# Reshaping an Antibody Interface, One Mutant at a Time

The target is [Ribosomal protein bS18]-alanine N-acetyltransferase from Proteinivorax.

Target sequence: MGQYTITPMEDRHISAVVDIEKAVFPNPWSRDAFEKEINENHLANYFVVLHNQKPIGFIGGWFILDECHITNVAVLPSYRRKGLAKKMIAALLELCRAKGVSSVTLEVRASNKGAQKLYKGAGFEVMGVRKAYYTDNNEDALLMWLTEL

Starting antibody Fv, heavy chain (HC) and light chain (LC), each numbered sequentially: VH: EVQLQESGPSLVKPSQTLSLTCSVTGDSITSDLWSWIRKFPGNKLEYMGYIAFEIKNQYHPSLKSRISITRDTSKNQYYLQLNSVTTEDTATYYCARSYYGYWGQGTSVTVSS VL: DIVLTQSPATLSVTPGDSVSLSCRASQSIGRNLHWYQQKSHESPRLLIKYITTRESGIPSRFSGSGSGTDFTLSINSVETEDFGMYFCQQSTFFELTFGGGTKLEIK

The two are predicted to dock like this:
């Protein structure tokens, strides 16, 4: 229970990360896509949360100029409501501060009230709506920014 | 220092596809997000979209059905294709590093029969 | 979409004058507002990012201010090299929109 560790994502984590991706998202990335993201995409910065050395969640973002654009936040359903997503966000924000990043942004489904509450608790504010952003069901996205790091 | 140079036709007929190339020197295109922006007669600017690493593109909603931005890392180039052009697509087209910051010189494109 | 309205459309001044250029957003855009200069036959050049932060190499006579929906670019003691077009840009919403521009010209 208290044996959770947050560490930078590495190749050895990718098999488990692919399993998390398939469990959480309707259009999961492939193993090859994750390998390219962490090894070839110079913008990308990813962390995993480990339980007994096994990845059970991850977060990623792209550092673009003075900004961080969060790409994914995922926790396996059986590990939710333990504050792990909050801890992963905190780890990414600490890296942002160390790198001189001045603001962070993300998109979240309008229907995902749990994630919205999580991000608001981390200091993000809703700045607008992207109409029909999610192509699977034409759902709107809320655009959220954190500008106080 | 990064340099961006647009190239392609200066005249395209209505209903055809506009194809432009951005050649990047001084840095690898894998190290950033790369944009296309256009300036209409009368000084109106429009952000068209970007490509960032081969997995992610985003496009302006009004162009989404007819725009494609692609890249070739071996040539250090990225490309704009805009299908089914009309005279309203007449503009100066710029490639740009990221979505604010440094722009190329621009290339003028006229859509006319 | 976010509309950025710049005013005035044209501003005629003598070198040495101090000026303010306005950019007004149709709704709040937070802090992600940037200013560009474009001289004749040149590409746009970033002057100020995030309302107030000057880019490296931009003279201190350029400054930005504002919040929410109302933003200002100020040029203290205009120099002859400053004449040209000025654009604001918001990057809060993906449909990254630009203002219509203000032309700064010699009187």
């Amino acid at each position: 229970m208290g044996q959770y560790t947050i560490t930078p994502m590495e190749d050895r984590h990718i098999s488990a990360v692919v399993d998390i991706e398939k469990a959480v998202f309707p259009n999961p990335w492939s193993r090859d896509a994750f390998e390219k993201e962490i090894n070839e995409n110079h913008l990308a910065n990813y962390f995993v949360v480990l339980h007994n050395q096994k990845p059970i969640g991850f977060i990623g973002g792209w550092f673009i100029l003075d900004e961080c654009h969060i790409t994914n936040v995922a926790v396996l359903p059986s590990y939710r409501r333990k504050g792990l997503a909050k801890k992963m966000i905190a780890a990414l924000l600490e890296l942002c501060r160390a790198k001189g990043v001045s603001s962070v942004t993300l998109e979240v489904r309008a229907s995902n009230k749990g994630a919205q509450k999580l991000y608001k608790g981390a200091g993000f504010e809703v700045m607008g709506v992207r109409k029909a952003y999610y192509t699977d069901n034409n759902e709107d996205a809320l655009l959220m920014w954190l500008t106080e790091l | 220092e990064v340099q961006l140079q647009e190239s392609g036709p200066s005249l395209v007929k209505p209903s055809q596809t506009l194809s432009l190339t951005c050649s990047v020197t001084g840095d690898s295109i894998t190290s950033d997000l790369w944009s296309w922006i256009r300036k209409f007669p009368g000084n109106k600017l429009e952000y068209m979209g970007y490509i960032a690493f081969e997995i992610k593109n985003q496009y302006h909603p009004s162009l989404k059905s007819r725009i494609s931005i692609t890249r070739d890392t071996s040539k250090n180039q990225y490309y704009l294709q805009l299908n089914s052009v009309t005279t309203e697509d007449t503009a100066t087209y710029y490639c740009a590093r990221s979505y604010y910051g440094y722009w190329g010189q621009g290339t003028s494109v006229t859509v006319s029969s | 979409d976010i509309v950025l309205t710049q005013s005035p459309a044209t501003l005629s001044v003598t070198p040495g004058d101090s000026v303010s250029l306005s950019c007004r957003a149709s709704q709040s855009i937070g802090r992600n507002l940037h200013w560009y200069q474009q001289k004749s036959h040149e590409s746009p050049r970033l002057l100020i990012k995030y309302i107030t932060t000057r880019e490296s190499g931009i003279p201190s006579r350029f400054s930005g201010s504002g919040s929410g929906t109302d933003f200002t670019l100020s040029i203290n003691s205009v120099e002859t090299e400053d004449f040209g077009m000025y654009f604001c840009q918001q990057s809060t919403f993906f449909e990254l929109t630009f203002g219509g521009g203000t032309k700064l010209e010699i009187k």

All structures and binding effects here are calculated, not measured.

## 1. HC Lys56, HC Tyr99 and LC Phe94

Q: What happens with asparagine in place of HC Lys56, tryptophan in place of HC Tyr99 and proline in place of LC Phe94? In the start, Lys56 packs against target Trp62, Tyr99 hydrogen-bonds to target Glu67 and His69 while stacking on His69, and Phe94 lies against target Arg130.

A: Computed binding goes up, and this mutant becomes the running best. Trp99 now covers target Ile64 as well as His69 and keeps a hydrogen bond to His69. Pro94 still rests on Arg130, while Asn56 has no steady contact. The larger aromatic surface of tryptophan may suit Ile64, but the three replacements arrive together and cannot be credited separately.

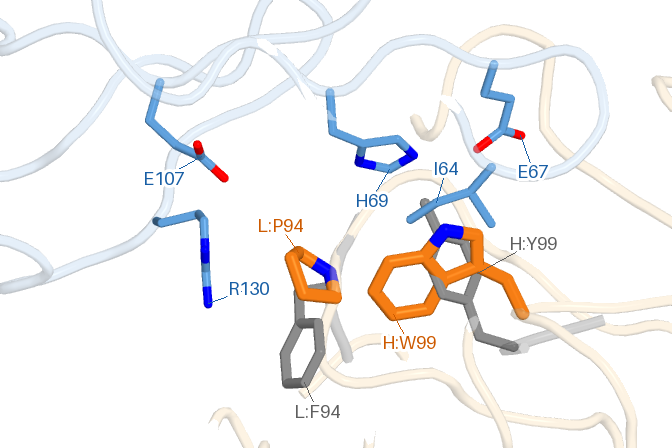
HC Trp99 and LC Pro94 (orange) replace Tyr99 and Phe94 (gray), near target Ile64, Glu67, His69 and Arg130 (blue). These views use one predicted model apiece and draw its polar contacts as dashes; the description keeps to bonds found in a majority of the models.

## 2. HC Ser31, HC Asp32 and LC Thr52

Q: How does the running best respond to asparagine in place of HC Ser31, asparagine in place of HC Asp32 and serine in place of LC Thr52? Ser31 only grazes target Leu43, Asp32 makes glancing contact with target Leu43, Ile64 and Leu65, and Thr52 has no steady target contact.

A: The mutant is superior by the computed score and becomes the running best. Asn31 gains a hydrogen bond to target His42, a plausible benefit of its longer polar side chain. Asn32 keeps the same light contacts without the negative charge, and Ser52 still touches nothing steadily. The share of each replacement is unknown.

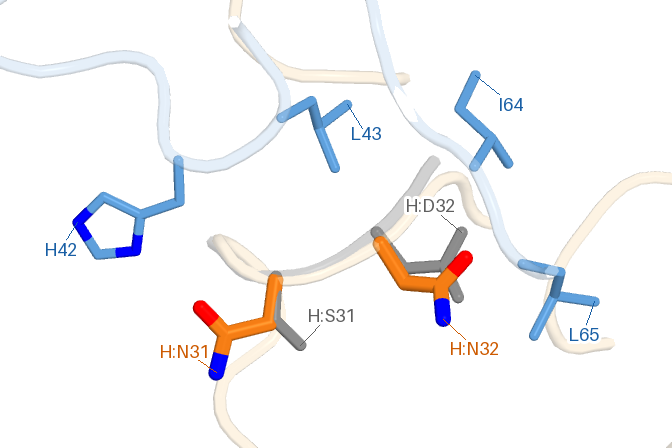
HC Asn31 and Asn32 replace Ser31 and Asp32, near target His42, Leu43, Ile64 and Leu65.

## 3. HC Ile55, HC Trp99 and LC Thr92

Q: What follows from glycine in place of HC Ile55, tyrosine in place of HC Trp99 and isoleucine in place of LC Thr92? Ile55 packs on target Trp62. Trp99 packs on target Ile64 and His69 and hydrogen-bonds to Glu67 and His69. Thr92 packs on target Met127 and Trp145, and its backbone hydrogen-bonds to Trp145.

A: Computed binding goes down, so the running best stays. Gly55 has no steady contact, Tyr99 keeps only His69, and Ile92 keeps only its packing on Trp145. Nearby, HC Phe53 shifts onto Trp62 and leaves Lys36 and Glu40. The lost contacts probably matter, though this mutant cannot say which matters most.

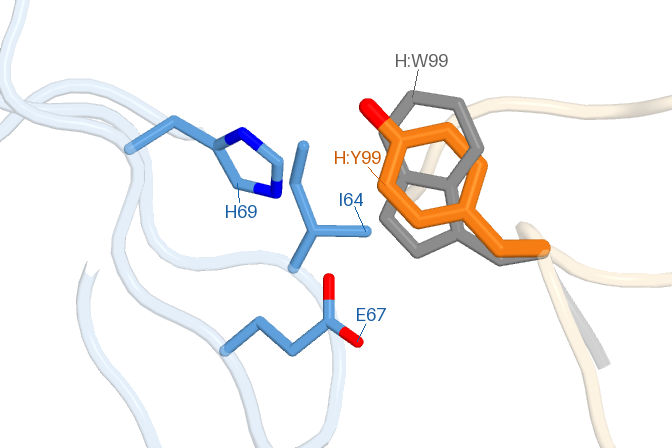
HC Tyr99 replaces Trp99, near target Ile64, Glu67 and His69.

## 4. LC Thr92

Q: What does isoleucine in place of LC Thr92 do by itself? In the running best, Thr92 still packs on target Met127 and Trp145, with its backbone hydrogen bond to Trp145.

A: It is inferior by the computed score, and the running best is unchanged. Ile92 packs on both Met127 and Trp145, but the backbone hydrogen bond is gone. Losing that polar link is a likely reason, since the greasy contacts survive.

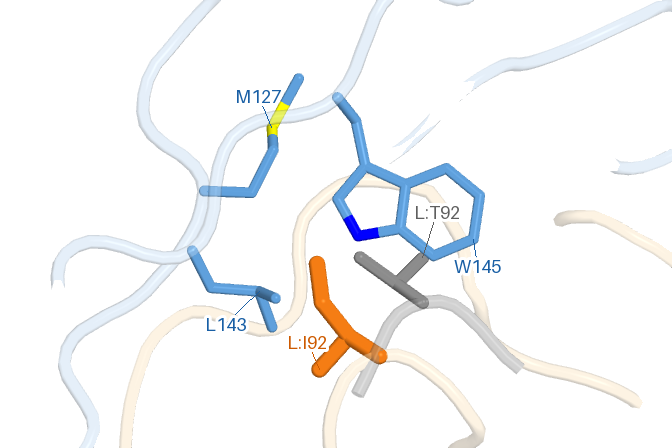
LC Ile92 replaces Thr92, near target Met127, Leu143 and Trp145.

## 5. HC Gln58, HC Ser98 and LC Arg31

Q: Can the running best take asparagine in place of HC Gln58, alanine in place of HC Ser98 and lysine in place of LC Arg31? Gln58 just reaches target Arg130, Ser98 packs on target Leu65, and Arg31 packs on target Thr147.

A: Computed binding is essentially level, and the running best is kept. Asn58 has no steady contact, Ala98 still packs on Leu65, and Lys31 forms a salt bridge with target Glu148. HC Asn32 and Arg97 also settle on Leu65. Small gains and losses may cancel here, but the contacts do not settle it.

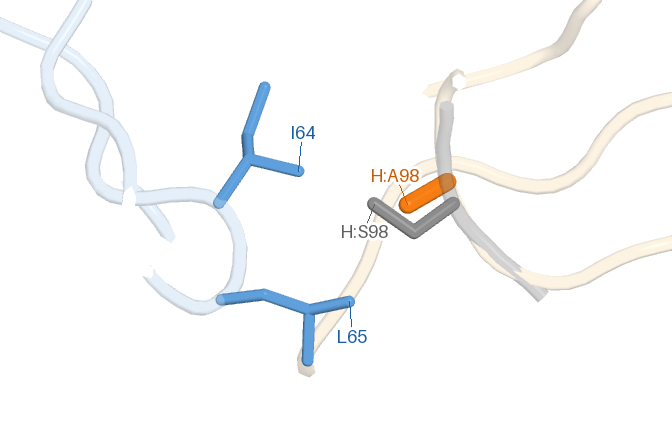
HC Ala98 replaces Ser98, near target Ile64 and Leu65.

## 6. HC Leu33, first replacement

Q: What does tryptophan in place of HC Leu33 do? Leu33 packs on target Ile64.

A: Computed binding goes down, and the running best stays. Trp33 touches more of the target, namely Trp62, Ile64 and His69, yet HC Trp99 loses its packing on Ile64. The bulkier ring may be crowding its neighbor.

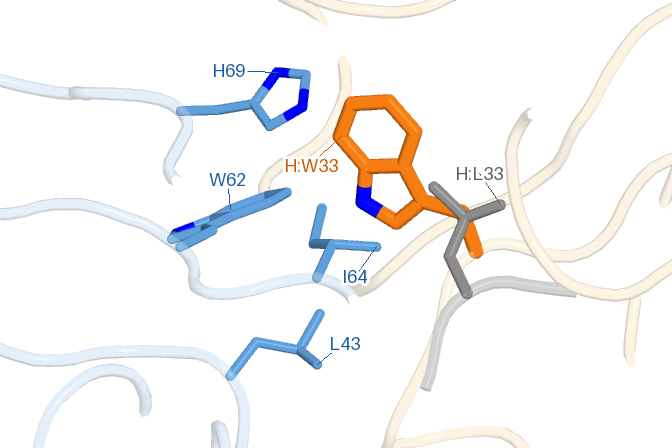
HC Trp33 replaces Leu33, near target Leu43, Trp62, Ile64 and His69.

## 7. HC Leu33, second replacement

Q: And phenylalanine in place of the same Leu33, which packs on target Ile64?

A: This mutant, too, is inferior by the computed score and is set aside. Phe33 reaches target Leu43, Trp62 and Ile64, while HC Thr30 loses its hydrogen bond to target His42. Again, an aromatic ring seems to gain surface at a neighbor's expense.

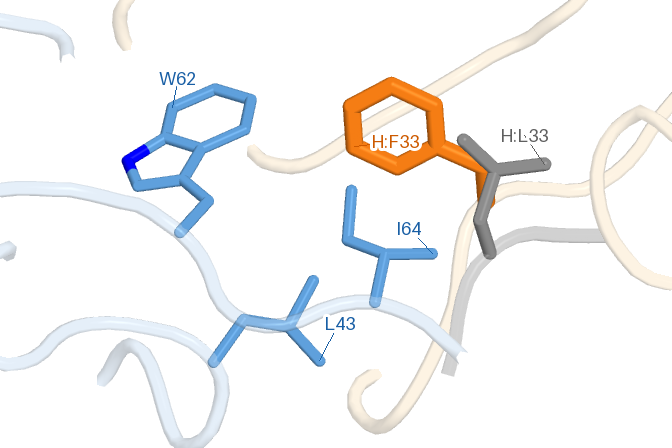
HC Phe33 replaces Leu33, near target Leu43, Trp62 and Ile64.

## 8. HC Ile55, HC Ser98 and LC Pro94

Q: How does the running best fare with tryptophan in place of HC Ile55, methionine in place of HC Ser98 and glutamate in place of LC Pro94? Ile55 packs on target Trp62, Ser98 on target Leu65 and Pro94 on target Arg130.

A: Computed binding goes down sharply, and the running best stays. Trp55 moves to target Lys36, Met98 covers Ile64 and Leu65, and Glu94 adds a salt bridge with Arg130. In exchange, HC Phe53 leaves Lys36, HC Trp99 leaves Ile64, and LC Glu95 gives up its own salt bridge with Arg130. Added bulk in the heavy chain may be displacing neighbors, but the replacements are not separated.

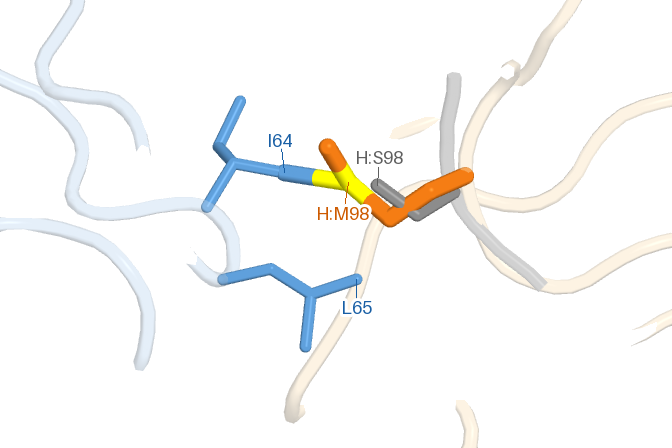
HC Met98 replaces Ser98, near target Ile64 and Leu65.

## 9. LC Gly30, first replacement

Q: What does arginine in place of LC Gly30 bring? Gly30 makes only slight contact with target Met127.

A: It is far inferior by the computed score, so the running best stands. Arg30 forms a salt bridge with target Glu125 and packs on Met127, but LC Asn32 loses its packing on target Trp145. The long side chain probably disturbs the loop more than its new charge pair repays.

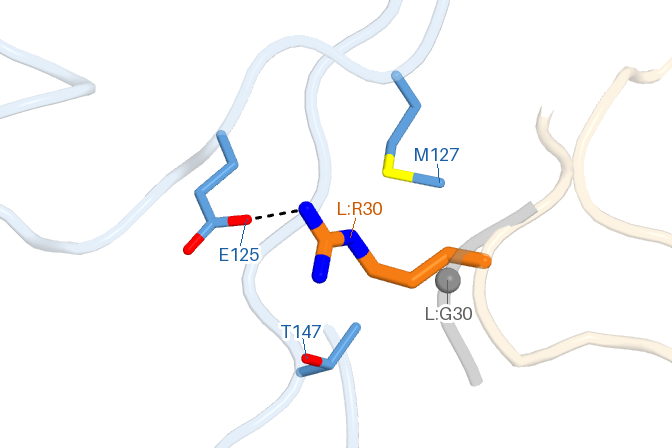
LC Arg30 replaces Gly30, near target Glu125, Met127 and Thr147.

## 10. LC Gly30, second replacement

Q: Does tryptophan in place of LC Gly30, with its slight touch on target Met127, behave differently?

A: Computed binding goes down here as well, though less steeply, and the running best remains. Trp30 packs on Glu125 and Met127, while LC Arg31 loses target Thr147. Bulk at this position appears to cost contacts next door.

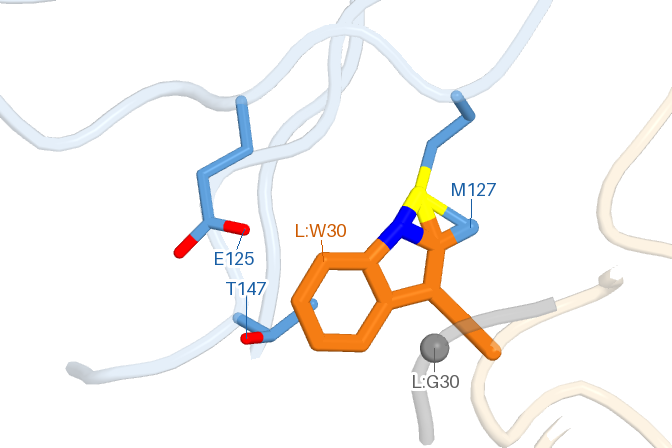
LC Trp30 replaces Gly30, near target Glu125, Met127 and Thr147.

## 11. HC Ser98

Q: What does arginine in place of HC Ser98 do on its own? Ser98 packs on target Leu65.

A: The mutant is inferior by the computed score and is not carried forward. Arg98 hardly meets Leu65. A long, charged side chain is likely a poor partner for this greasy residue.

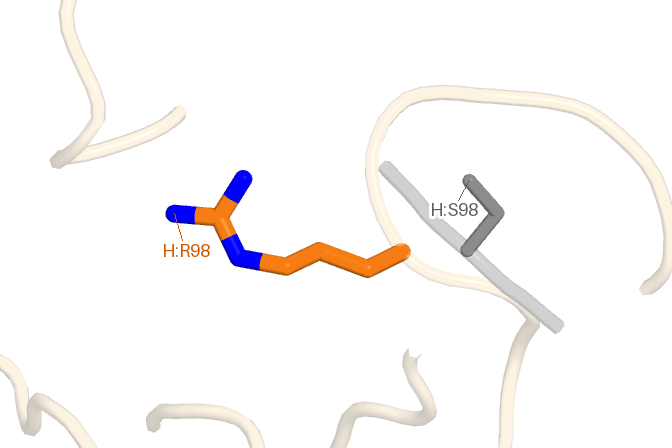
HC Arg98 replaces Ser98, with the old binder laid onto the new pose and no target residue close enough to be drawn.

## 12. LC Phe93

Q: What changes with methionine in place of LC Phe93, which packs on target Gly128 and Leu143?

A: Computed binding goes up, and this mutant becomes the running best. Met93 packs on the same two residues, so the contacts do not explain the gain.

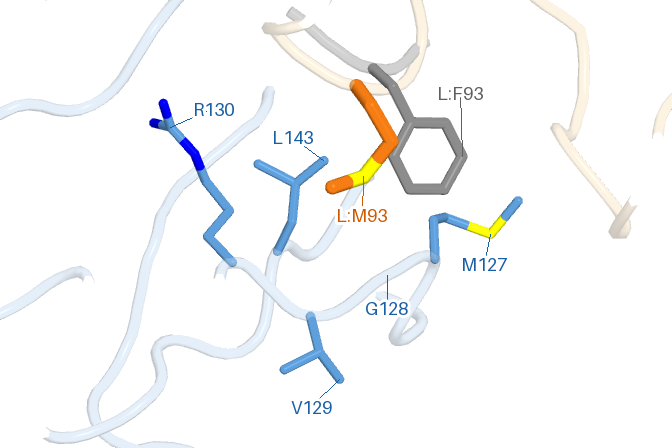
LC Met93 replaces Phe93, near target Met127, Gly128, Val129, Arg130 and Leu143.

## 13. LC Met93

Q: What if tryptophan takes the place of LC Met93, which packs on target Gly128 and Leu143?

A: It is far inferior by the computed score, leaving the running best in place. Trp93 holds both contacts and adds target Val129, so contact is not what it lacks. Its size is the likelier problem.

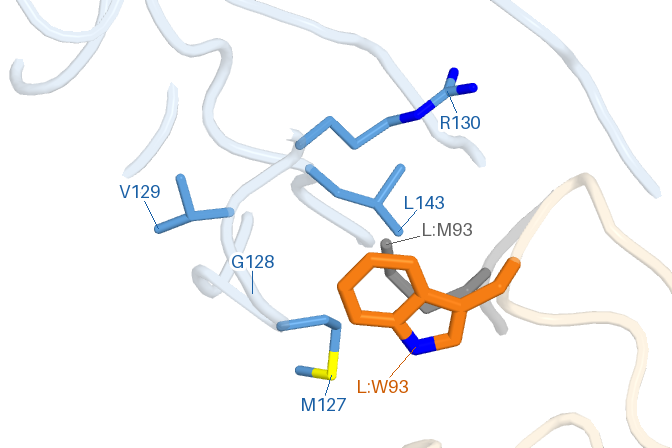
LC Trp93 replaces Met93, near target Met127, Gly128, Val129, Arg130 and Leu143.

## 14. HC Gln58, LC Asn32 and LC Ser91

Q: What do asparagine in place of HC Gln58, leucine in place of LC Asn32 and arginine in place of LC Ser91 do together? Gln58 has no steady contact, Asn32 hydrogen-bonds to target Glu67 and packs on Trp145, and Ser91 brushes Glu67 and Trp145.

A: Computed binding goes up, and this mutant becomes the running best. Arg91 forms a salt bridge with Glu67, hydrogen-bonds to His69 and packs on Trp145. Leu32 packs on Trp145 and Thr147, and Asn58 still touches nothing steadily. Some contacts go, including LC Tyr50's hydrogen bond to Glu67 and LC Glu95's salt bridge with Arg130. Pairing opposite charges at Glu67 plausibly helps, but the credit stays shared.

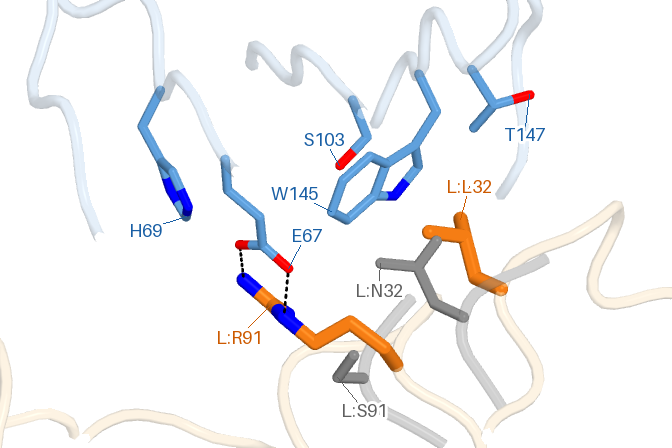
LC Leu32 and Arg91 replace Asn32 and Ser91, near target Glu67, His69, Ser103, Trp145 and Thr147.

## What this target wants from a binder

The overall best is the mutant from section 14, far superior to the start by the computed score.

Its sequence: VH: EVQLQESGPSLVKPSQTLSLTCSVTGDSITNNLWSWIRKFPGNKLEYMGYIAFEINNNYHPSLKSRISITRDTSKNQYYLQLNSVTTEDTATYYCARSWYGYWGQGTSVTVSS VL: DIVLTQSPATLSVTPGDSVSLSCRASQSIGRLLHWYQQKSHESPRLLIKYISTRESGIPSRFSGSGSGTDFTLSINSVETEDFGMYFCQQRTMPELTFGGGTKLEIK

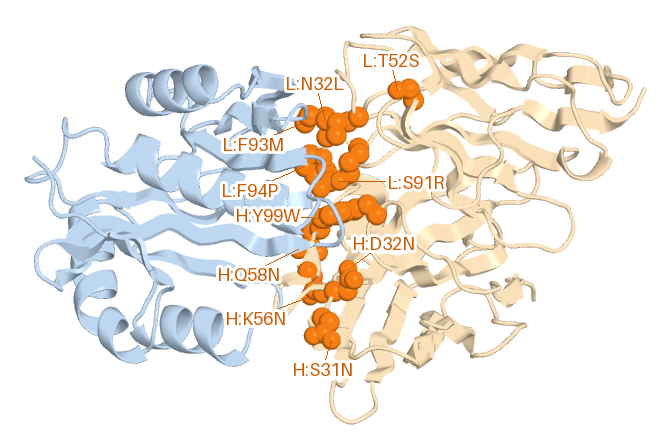
The whole complex, target pale blue and binder pale orange, with side chains that differ from the start as orange spheres.

The predictions favor a fitted greasy center with polar and charged contacts around it. HC Leu33 belongs on Ile64, since both larger aromatics score worse alone. HC Ser98 should stay small beside Leu65: arginine scores worse alone, methionine fails in company, and alanine is tolerated in a group. HC Trp99 and Ile55 look worth keeping on Ile64 and Trp62, though neither is tested alone.

On the light chain, Thr92 should stay, with its backbone hydrogen bond to Trp145. Position 93 favors methionine over phenylalanine and strongly disfavors tryptophan. Gly30 should stay bare, because even a new salt bridge there does not rescue arginine.

Charge works best where it meets its opposite: in the modelled complex, LC Arg91 pairs with Glu67, LC Lys49 with Asp66 and HC Glu54 with Lys36. HC Asn31 adds a hydrogen bond to His42. Above all, avoid counting contacts as gains when a bulky newcomer may push its neighbors away.